Mutations in a nanobody designed against an Erythrobacteraceae integron protein

Target sequence (possibly one domain of the protein): MARLTFLLIAAGLSLSACSGDASDRDSAGGPTARTLPEVAAQPVRIGFDGPRFDACAGYGVVTNLNPRGDNYLSVRAAPNGNAEEIDRLGPNKGVSMCQQVGNWIGVVYAEEGEEGEGIDRCGTGSPVPNVRVYEGPCKSGWVNENFVELVAG

Starting nanobody (VHH, 126 residues): QVQLVESGGGLVQAGGSLRLSCAASGRTKSIRSMGWFRQAPGKEREIVGAIRWIGSRAYYADSVRGRVTISRDYAQNTVYLQMNSLKPEDTAVYYCAADTVSDNMIVTAEEDYDYWGQGTQVTVSS

Co-folded model of the target and the binder:
């Protein structure tokens, strides 16, 4: 949002609305609250079984959702419940289970409608030469282990 | 929170085979690794092998390498130890153990396992 440049006009009085426009909503109100989300993103890694095995060792499906409630599983940017929610998965969505950190599973999954022919589209059913950050064509992030049921490994 | 029950022990002649089972119950989603240990009379408990719960790799101690295989049944939360070509030296109480705290690694040290079964006796006669 590059319109910030001329707000210098109504300076002190403004009022600088600011308007949070980019800056304000993020910087002014409740500054201490902004210091709370210190949870940096943590990319999902793959390849822990070595170069002779699939890059992600398990495959699971989303389960245990409340159909009367939100009926989705949050995908987080880091293995922490305070991390930014970056996606939402519906019931029975299939995911590769690639990494575990505490109660969190690093998953890789195709976008809805792109699941086509299984997990090889994401490259998680093939080996990689060493442990590395997932950089393939599919989405990745962290989900709480209680909402993924392992169906193959 | 995790409970483990071994079964399948018994008396077998040298050269024979035996399959041990370990059924897990309780908070089984917290399991990271499963291990098989054994303790012969008068000896310290030693690892036989271990496997990550999610994963293909297994570790086997040198004394049993090539004679044992660990496998698992996810639907029943059960881990198996298939033992072949048994020797009298394999006589021991066999224990199943679970690790619920490590990440992405096979742990092999006894102290890294936080839940244990009561054990099942295997006796190999000559």
């Amino acid at each position: 949002m590059a319109r910030l440049t001329f707000l210098l006009i109504a300076a002190g009085l403004s009022l600088s609305a600011c308007s949070g426009d980019a800056s304000d909503r993020d910087s002014a109100g409740g500054p201490t609250a902004r210091t709370l989300p210190e949870v940096a993103a943590q990319p999902v890694r793959i390849g822990f079984d070595g170069p002779r095995f699939d890059a992600c060792a398990g495959y699971g499906v989303v389960t245990n959702l409340n159909p009367r409630g939100d009926n989705y599983l949050s995908v987080r940017a880091a293995p922490n419940g305070n991390a930014e929610e970056i996606d939402r998965l519906g019931p029975n969505k299939g995911v590769s289970m690639c990494q575990q950190v505490g109660n969190w599973i690093g998953v890789v999954y195709a976008e809805e409608g792109e699941e086509g022919e299984g997990i090889d589209r994401c490259g998680t059913g093939s080996p990689v030469p060493n442990v590395r950050v997932y950089e393939g064509p599919c989405k990745s992030g962290w989900v709480n282990e209680n909402f993924v049921e392992l169906v193959a490994g | 929170q995790v409970q483990l029950v071994e079964s399948g022990g018994g008396l077998v002649q040298a050269g024979g085979s035996l399959r041990l089972s370990c059924a897990a119950s309780g908070r089984t989603k917290s399991i990271r690794s499963m291990g098989w240990f054994r303790q012969a009379p008068g000896k310290e408990r030693e690892i036989v092998g271990a496997i990550r719960w999610i994963g293909s790799r297994a570790y086997y101690a040198d004394s049993v390498r090539g004679r044992v295989t660990i496998s698992r049944d996810y639907a029943q939360n059960t881990v198996y130890l298939q033992m072949n070509s048994l020797k009298p030296e394999d006589t021991a109480v066999y224990y199943c153990a679970a690790d619920t705290v490590s990440d992405n690694m096979i742990v092999t040290a006894e102290e890294d396992y936080d839940y244990w079964g009561q054990g099942t006796q295997v006796t190999v006669s000559s």

The target site comprised strand residues G58, M97, Q99–V101, I105 and V148–A152, and loop residues F48, D49, F53, A57, G102, N103, E145, N146 and G153. Numbering is sequential along each chain and follows no antibody scheme. All structures and effects came from computational prediction, and none was measured. Each design was built on, and compared with, the best one so far, called the incumbent.

Design 1. G55A added a methyl group in CDR2 of the starting nanobody, which had no reliable pose from which to read contacts. After this mutation, predicted affinity was lower. The variant also lacked a reliable pose, leaving the decline unexplained, and G55 was kept.

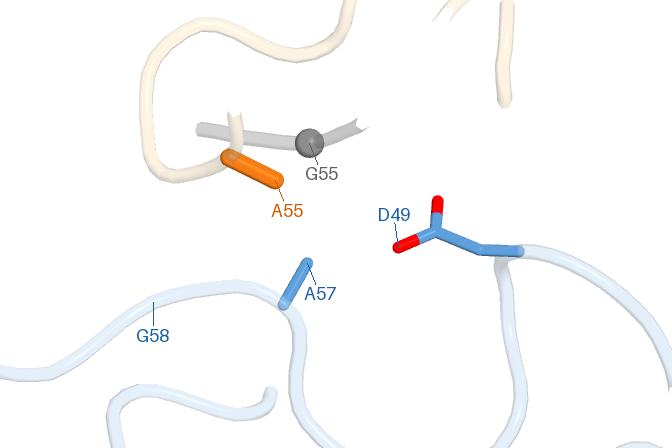
G55A near target D49, A57 and G58, with the old side chain gray, the new one orange and target residues blue. These views use one predicted model apiece and draw its polar contacts as dashes; the discussion ignores those that don't recur across predictions.

Design 2. R57A shortened a CDR2 arginine whose contacts were likewise unknown. Relative to the incumbent, the variant was predicted to bind far better. A defined pose emerged, with binder A57 resting against target D49. Although arginine can pair with aspartate, its bulk may have kept the loop from approaching closely. This design became the incumbent.

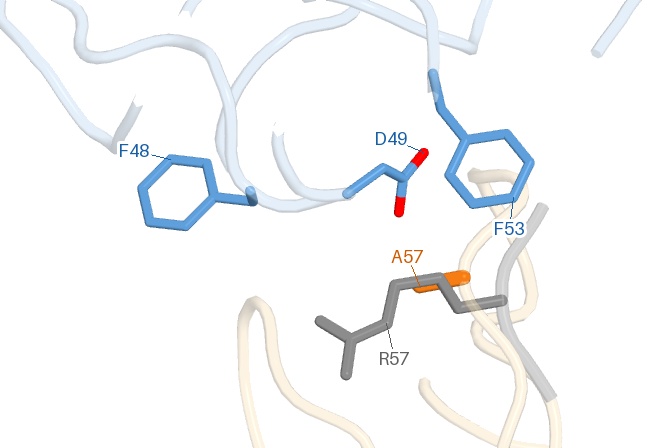
R57A with target F48, D49 and F53.

Design 3. G55Y placed an aromatic ring in CDR2, where glycine had only grazed target D49 and A57. The computed comparison came out far worse for the variant. Y55 packed against target F48, D49 and Q99 and hydrogen-bonded to the Q100 backbone, while binder R32 gained a hydrogen bond to target N103. However, the pose shifted, and binder R52, I54 and D103 lost, respectively, a salt bridge to target D49 and packing on L150 and Q100. The ring apparently made its contacts at the expense of the wider interface, and G55 stayed.

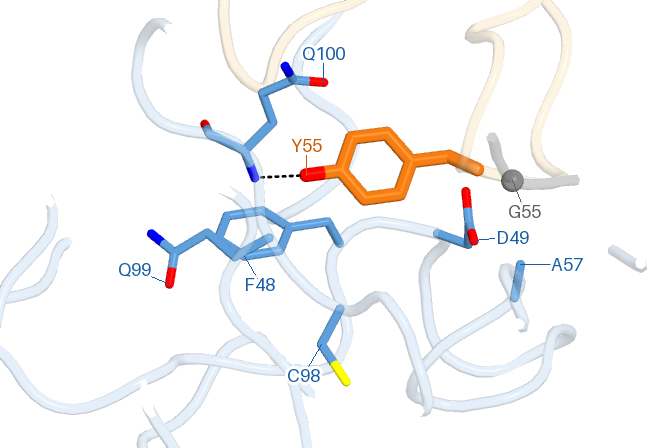
G55Y with target F48, D49, A57 and C98–Q100.

Design 4. N104L replaced a CDR3 asparagine that lay against target F48, Q99 and Q100 and hydrogen-bonded to the Q100 backbone. Predicted binding suffered greatly, and no dependable pose remained. Leucine is similar in size but has no polar group, suggesting that packing alone was insufficient here. The incumbent stood.

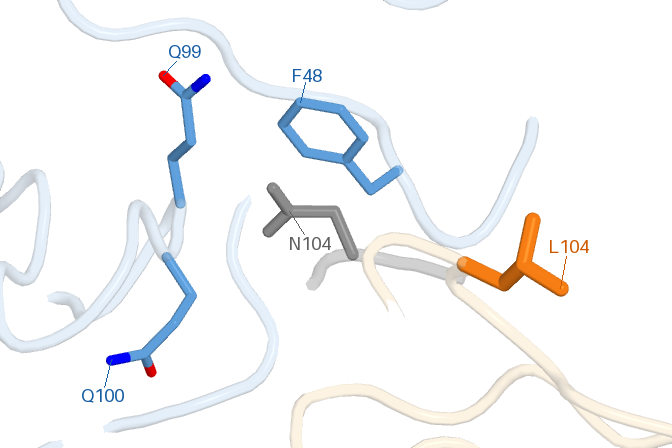
N104L with target F48, Q99 and Q100.

Design 5. R52V removed the CDR2 arginine that packed on target D49 and formed a salt bridge with it. This binder was expected to engage the target about as avidly as the incumbent. It adopted a different pose, in which V52 had no consistent target contact. The tie therefore said little about the value of the salt bridge in the original pose. R52 was retained.

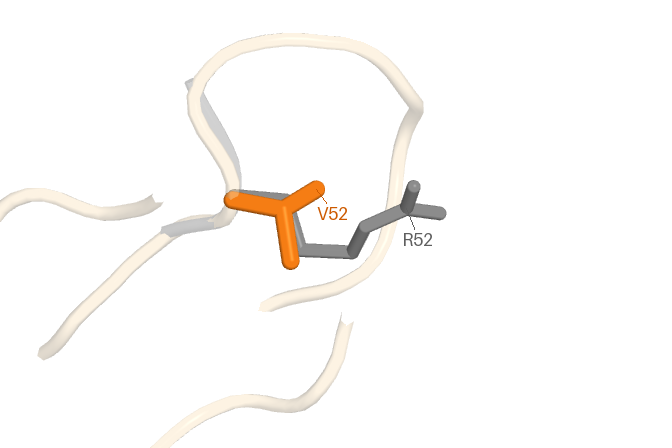
R52V, with no target residue near enough to be drawn.

Design 6. N104D exchanged the CDR3 amide that contacted target F48, Q99 and Q100 for a carboxylate of nearly the same shape. In this variant, the modelled interaction was greatly weakened, and no trustworthy pose was found. Like leucine, aspartate cannot donate a side-chain hydrogen bond, which may explain both results, and its charge could have added a burial penalty. N104 stayed.

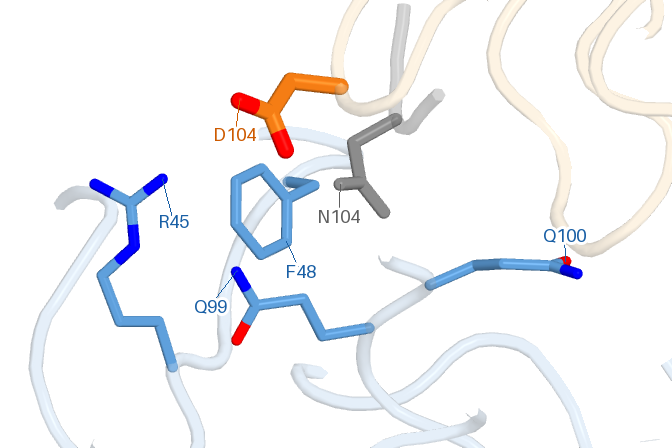
N104D with target R45, F48, Q99 and Q100.

Design 7. S56A in CDR2 was combined with D99E in CDR3. Binder S56 had packed on target F53 and hydrogen-bonded through its backbone to D49, whereas binder D99 had no persistent target contact. After the two mutations, predicted affinity was higher. A56 kept both contacts, and E99 still made none. Elsewhere, binder K29 gained a hydrogen bond to the target E145 backbone, and binder I54 packed on target M97. This comparison could not apportion the gain between the mutations, and both entered the new incumbent.

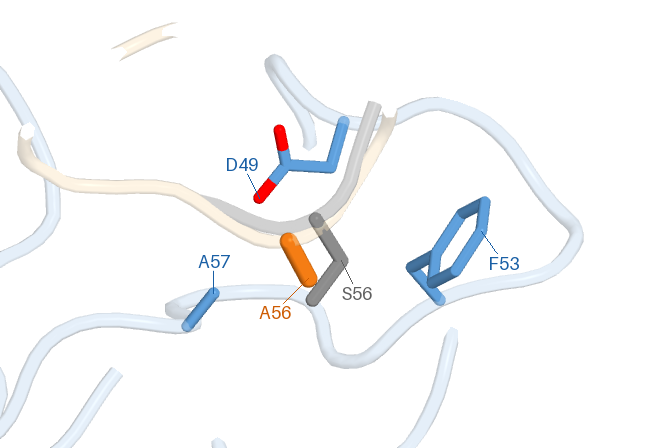
S56A with target D49, F53 and A57.

Design 8. A56S restored serine at the CDR2 position touching target D49 and F53, leaving binder E99 in place. Relative to the incumbent, the variant was predicted to bind worse. S56 made the same contacts as alanine, but binder K29 lost its bond to the target E145 backbone. Alanine thus helped in this background, perhaps because a methyl group suited the F53 ring better than a hydroxyl did. A56 was kept, and the contribution of D99E remained unknown.

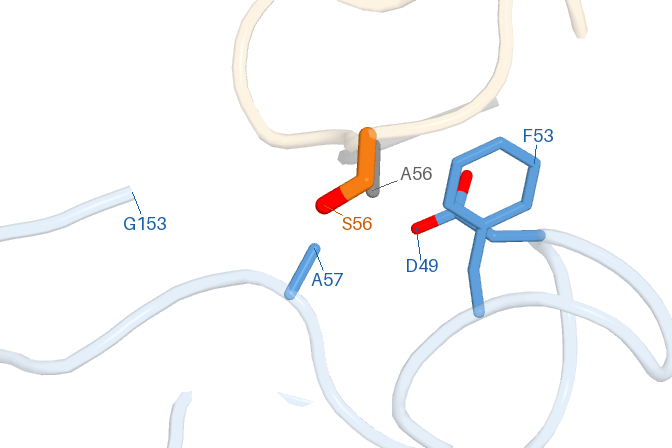
A56S with target D49, F53, A57 and G153.

Design 9. R32Y replaced a CDR1 arginine that packed on target Q100 and hydrogen-bonded to the G102 backbone. The prediction placed the variant far below the incumbent, without a credible pose. A rigid ring probably could not reproduce the reach and hydrogen-bonding geometry of arginine. R32 was retained.

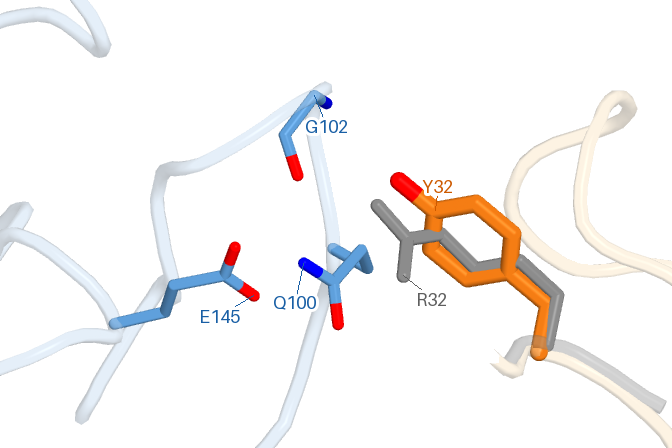
R32Y with target Q100, G102 and E145.

Design 10. A57L enlarged the CDR2 alanine that packed on target D49 and F53 and hydrogen-bonded to D49 through its backbone. Computed binding suffered severely. The pose shifted, and L57 only brushed target F48 and D49. Binder R32 gained a salt bridge to target E145, but binder K29 lost its contacts with that residue, and binder I54 left target M97. With both arginine and leucine inferior to alanine, limited space was the likeliest explanation. The incumbent was unchanged.

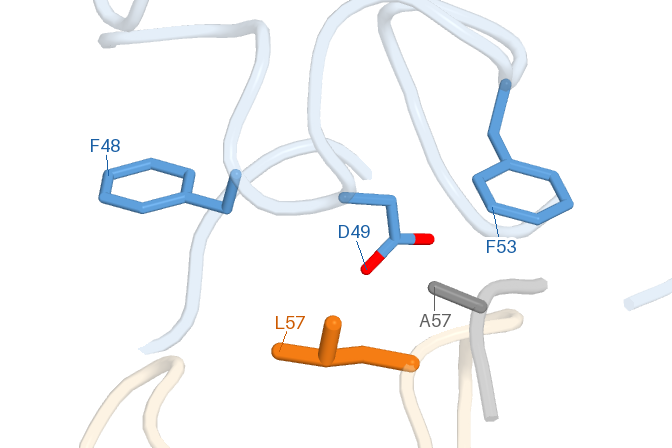
A57L with target F48, D49 and F53.

Design 11. G55Y was tested again, now alongside binder A56 and E99, with the CDR2 glycine still in marginal contact with target D49 and A57. This binder was expected to engage the target far less avidly than the incumbent, and it had no reliable pose. Since alanine had also fared worse here, albeit without a defined pose, the loop may have needed the small size or backbone freedom of glycine. G55 stayed.

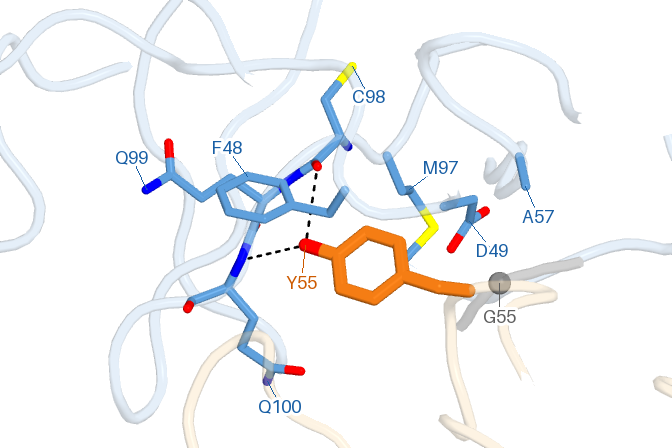
G55Y with target F48, D49, A57 and M97–Q100.

Design 12. I54Y in CDR2 was paired with N104H in CDR3. Binder I54 had packed on target M97, and binder N104 had contacted F48, Q99 and Q100, including the Q100 backbone. In the double variant, the predicted interaction was much weakened, and no pose could be assigned with confidence. Either ring might have crowded its site, but the two effects could not be separated. Neither mutation was kept.

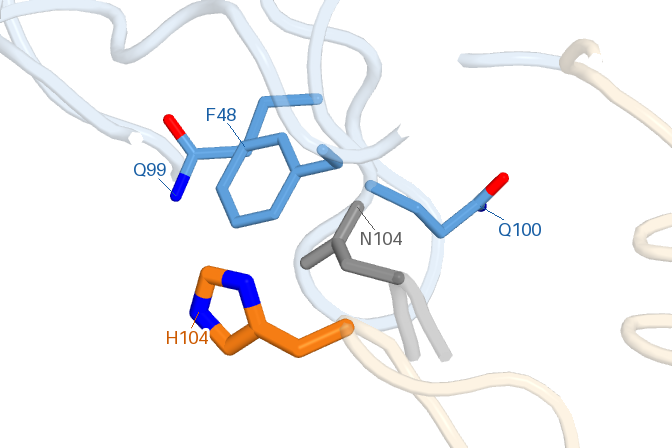
N104H with target F48, Q99 and Q100.

Design 13. W53L and I54V reduced two adjacent CDR2 side chains, of which W53 had skimmed target L150 and I54 had rested on target M97. After these mutations, predicted affinity was much lower. Neither new residue held a target contact, and in the shifted pose binder K29 left target E145 and framework Y74 left target A152. Lost hydrophobic packing was a plausible cause, though neither mutation could be blamed individually. The incumbent stood.

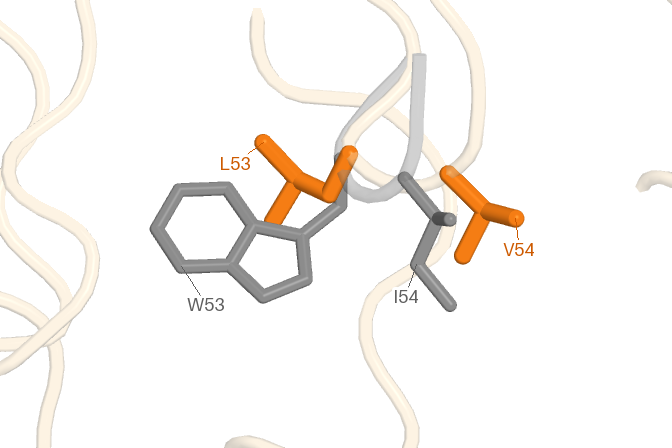
W53L and I54V, with no target residue near enough to be drawn.

Design 14. D103V altered a CDR3 aspartate that packed on target Q100 and hydrogen-bonded to the G102 backbone. Relative to the incumbent, the variant was predicted to bind far worse, and its pose was uncertain. Valine has no side-chain hydrogen-bond acceptor, so it probably removed a polar anchor to this target loop. D103 was retained.

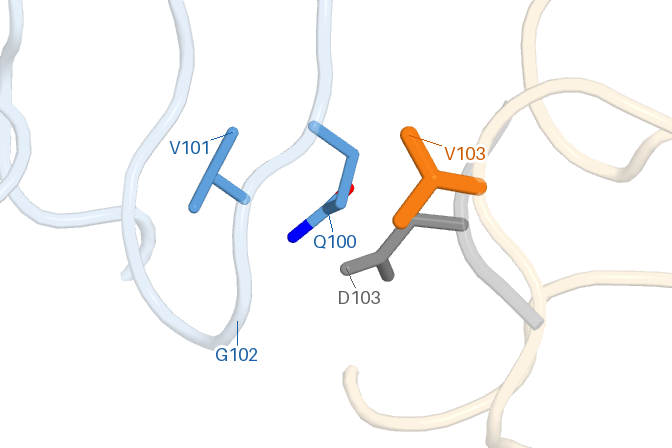
D103V with target Q100, V101 and G102.

Design 15. W53R introduced a flexible, charged side chain in CDR2, where tryptophan had made only glancing contact with target L150. The computed comparison favored the variant. R53 lightly touched target Q100 and L150, and framework Y74 gained packing on target V151, while binder K29 lost its bond to the target E145 backbone. These small changes did not clearly explain the gain, although arginine may have suited a partly exposed position on an acidic target. This design became the incumbent.

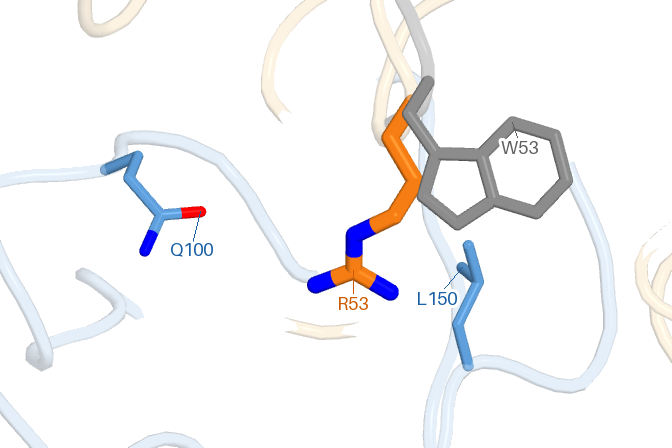
W53R with target Q100 and L150.

Design 16. R52G and R53S removed two CDR2 arginines, the first salt-bridged to target D49 and the second just reaching target Q100 and L150. Predicted binding suffered heavily, and no dependable pose remained. Lost positive charge or a looser loop could have been responsible. Because R52V had been tolerated earlier, loss of the salt bridge alone was not an established cause. Neither mutation was kept.

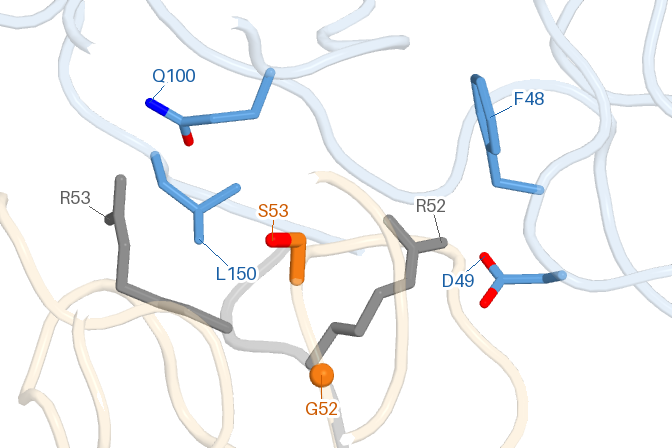
R52G and R53S with target F48, D49, Q100 and L150.

Design 15 was the best overall, carrying W53R, S56A, R57A and D99E. It had a confidently modelled interface and was predicted to bind far better than the starting nanobody.

Final sequence: QVQLVESGGGLVQAGGSLRLSCAASGRTKSIRSMGWFRQAPGKEREIVGAIRRIGAAAYYADSVRGRVTISRDYAQNTVYLQMNSLKPEDTAVYYCAAETVSDNMIVTAEEDYDYWGQGTQVTVSS

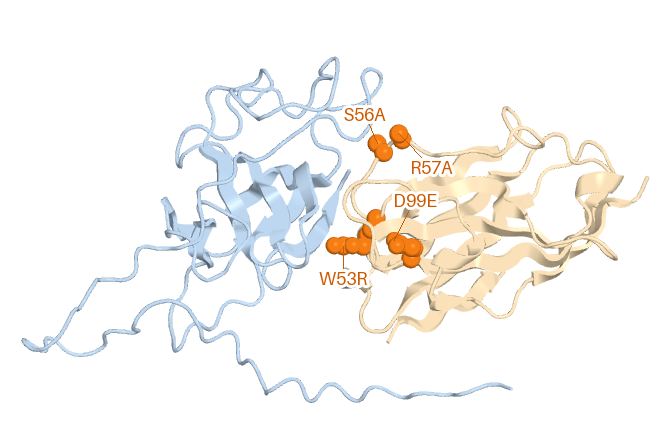
The final complex, with the target pale blue, the binder pale orange and the side chains that differ from the start as orange spheres.

The predictions favored small CDR2 residues beside target D49 and F53: glycine at binder position 55, and alanines at 56 and 57 whose backbones hydrogen-bonded to D49. Along target Q99–G102, they favored polar side chains able to bond to the backbone, namely binder R32, D103 and N104, the last also packing on F48. Arginine was preferred to tryptophan at binder position 53. Further support, not shown to be individually essential, came from binder I54 on target M97, framework Y74 on target L150–G153, and salt bridges from binder K29 and R52 to target E149 and D49, respectively. The changes to avoid, according to the predictions, were added bulk at binder positions 55 and 57, hydrophobic or aromatic replacements for the three polar anchors, an acid at 104, and shortening 52 and 53, or 53 and 54, together.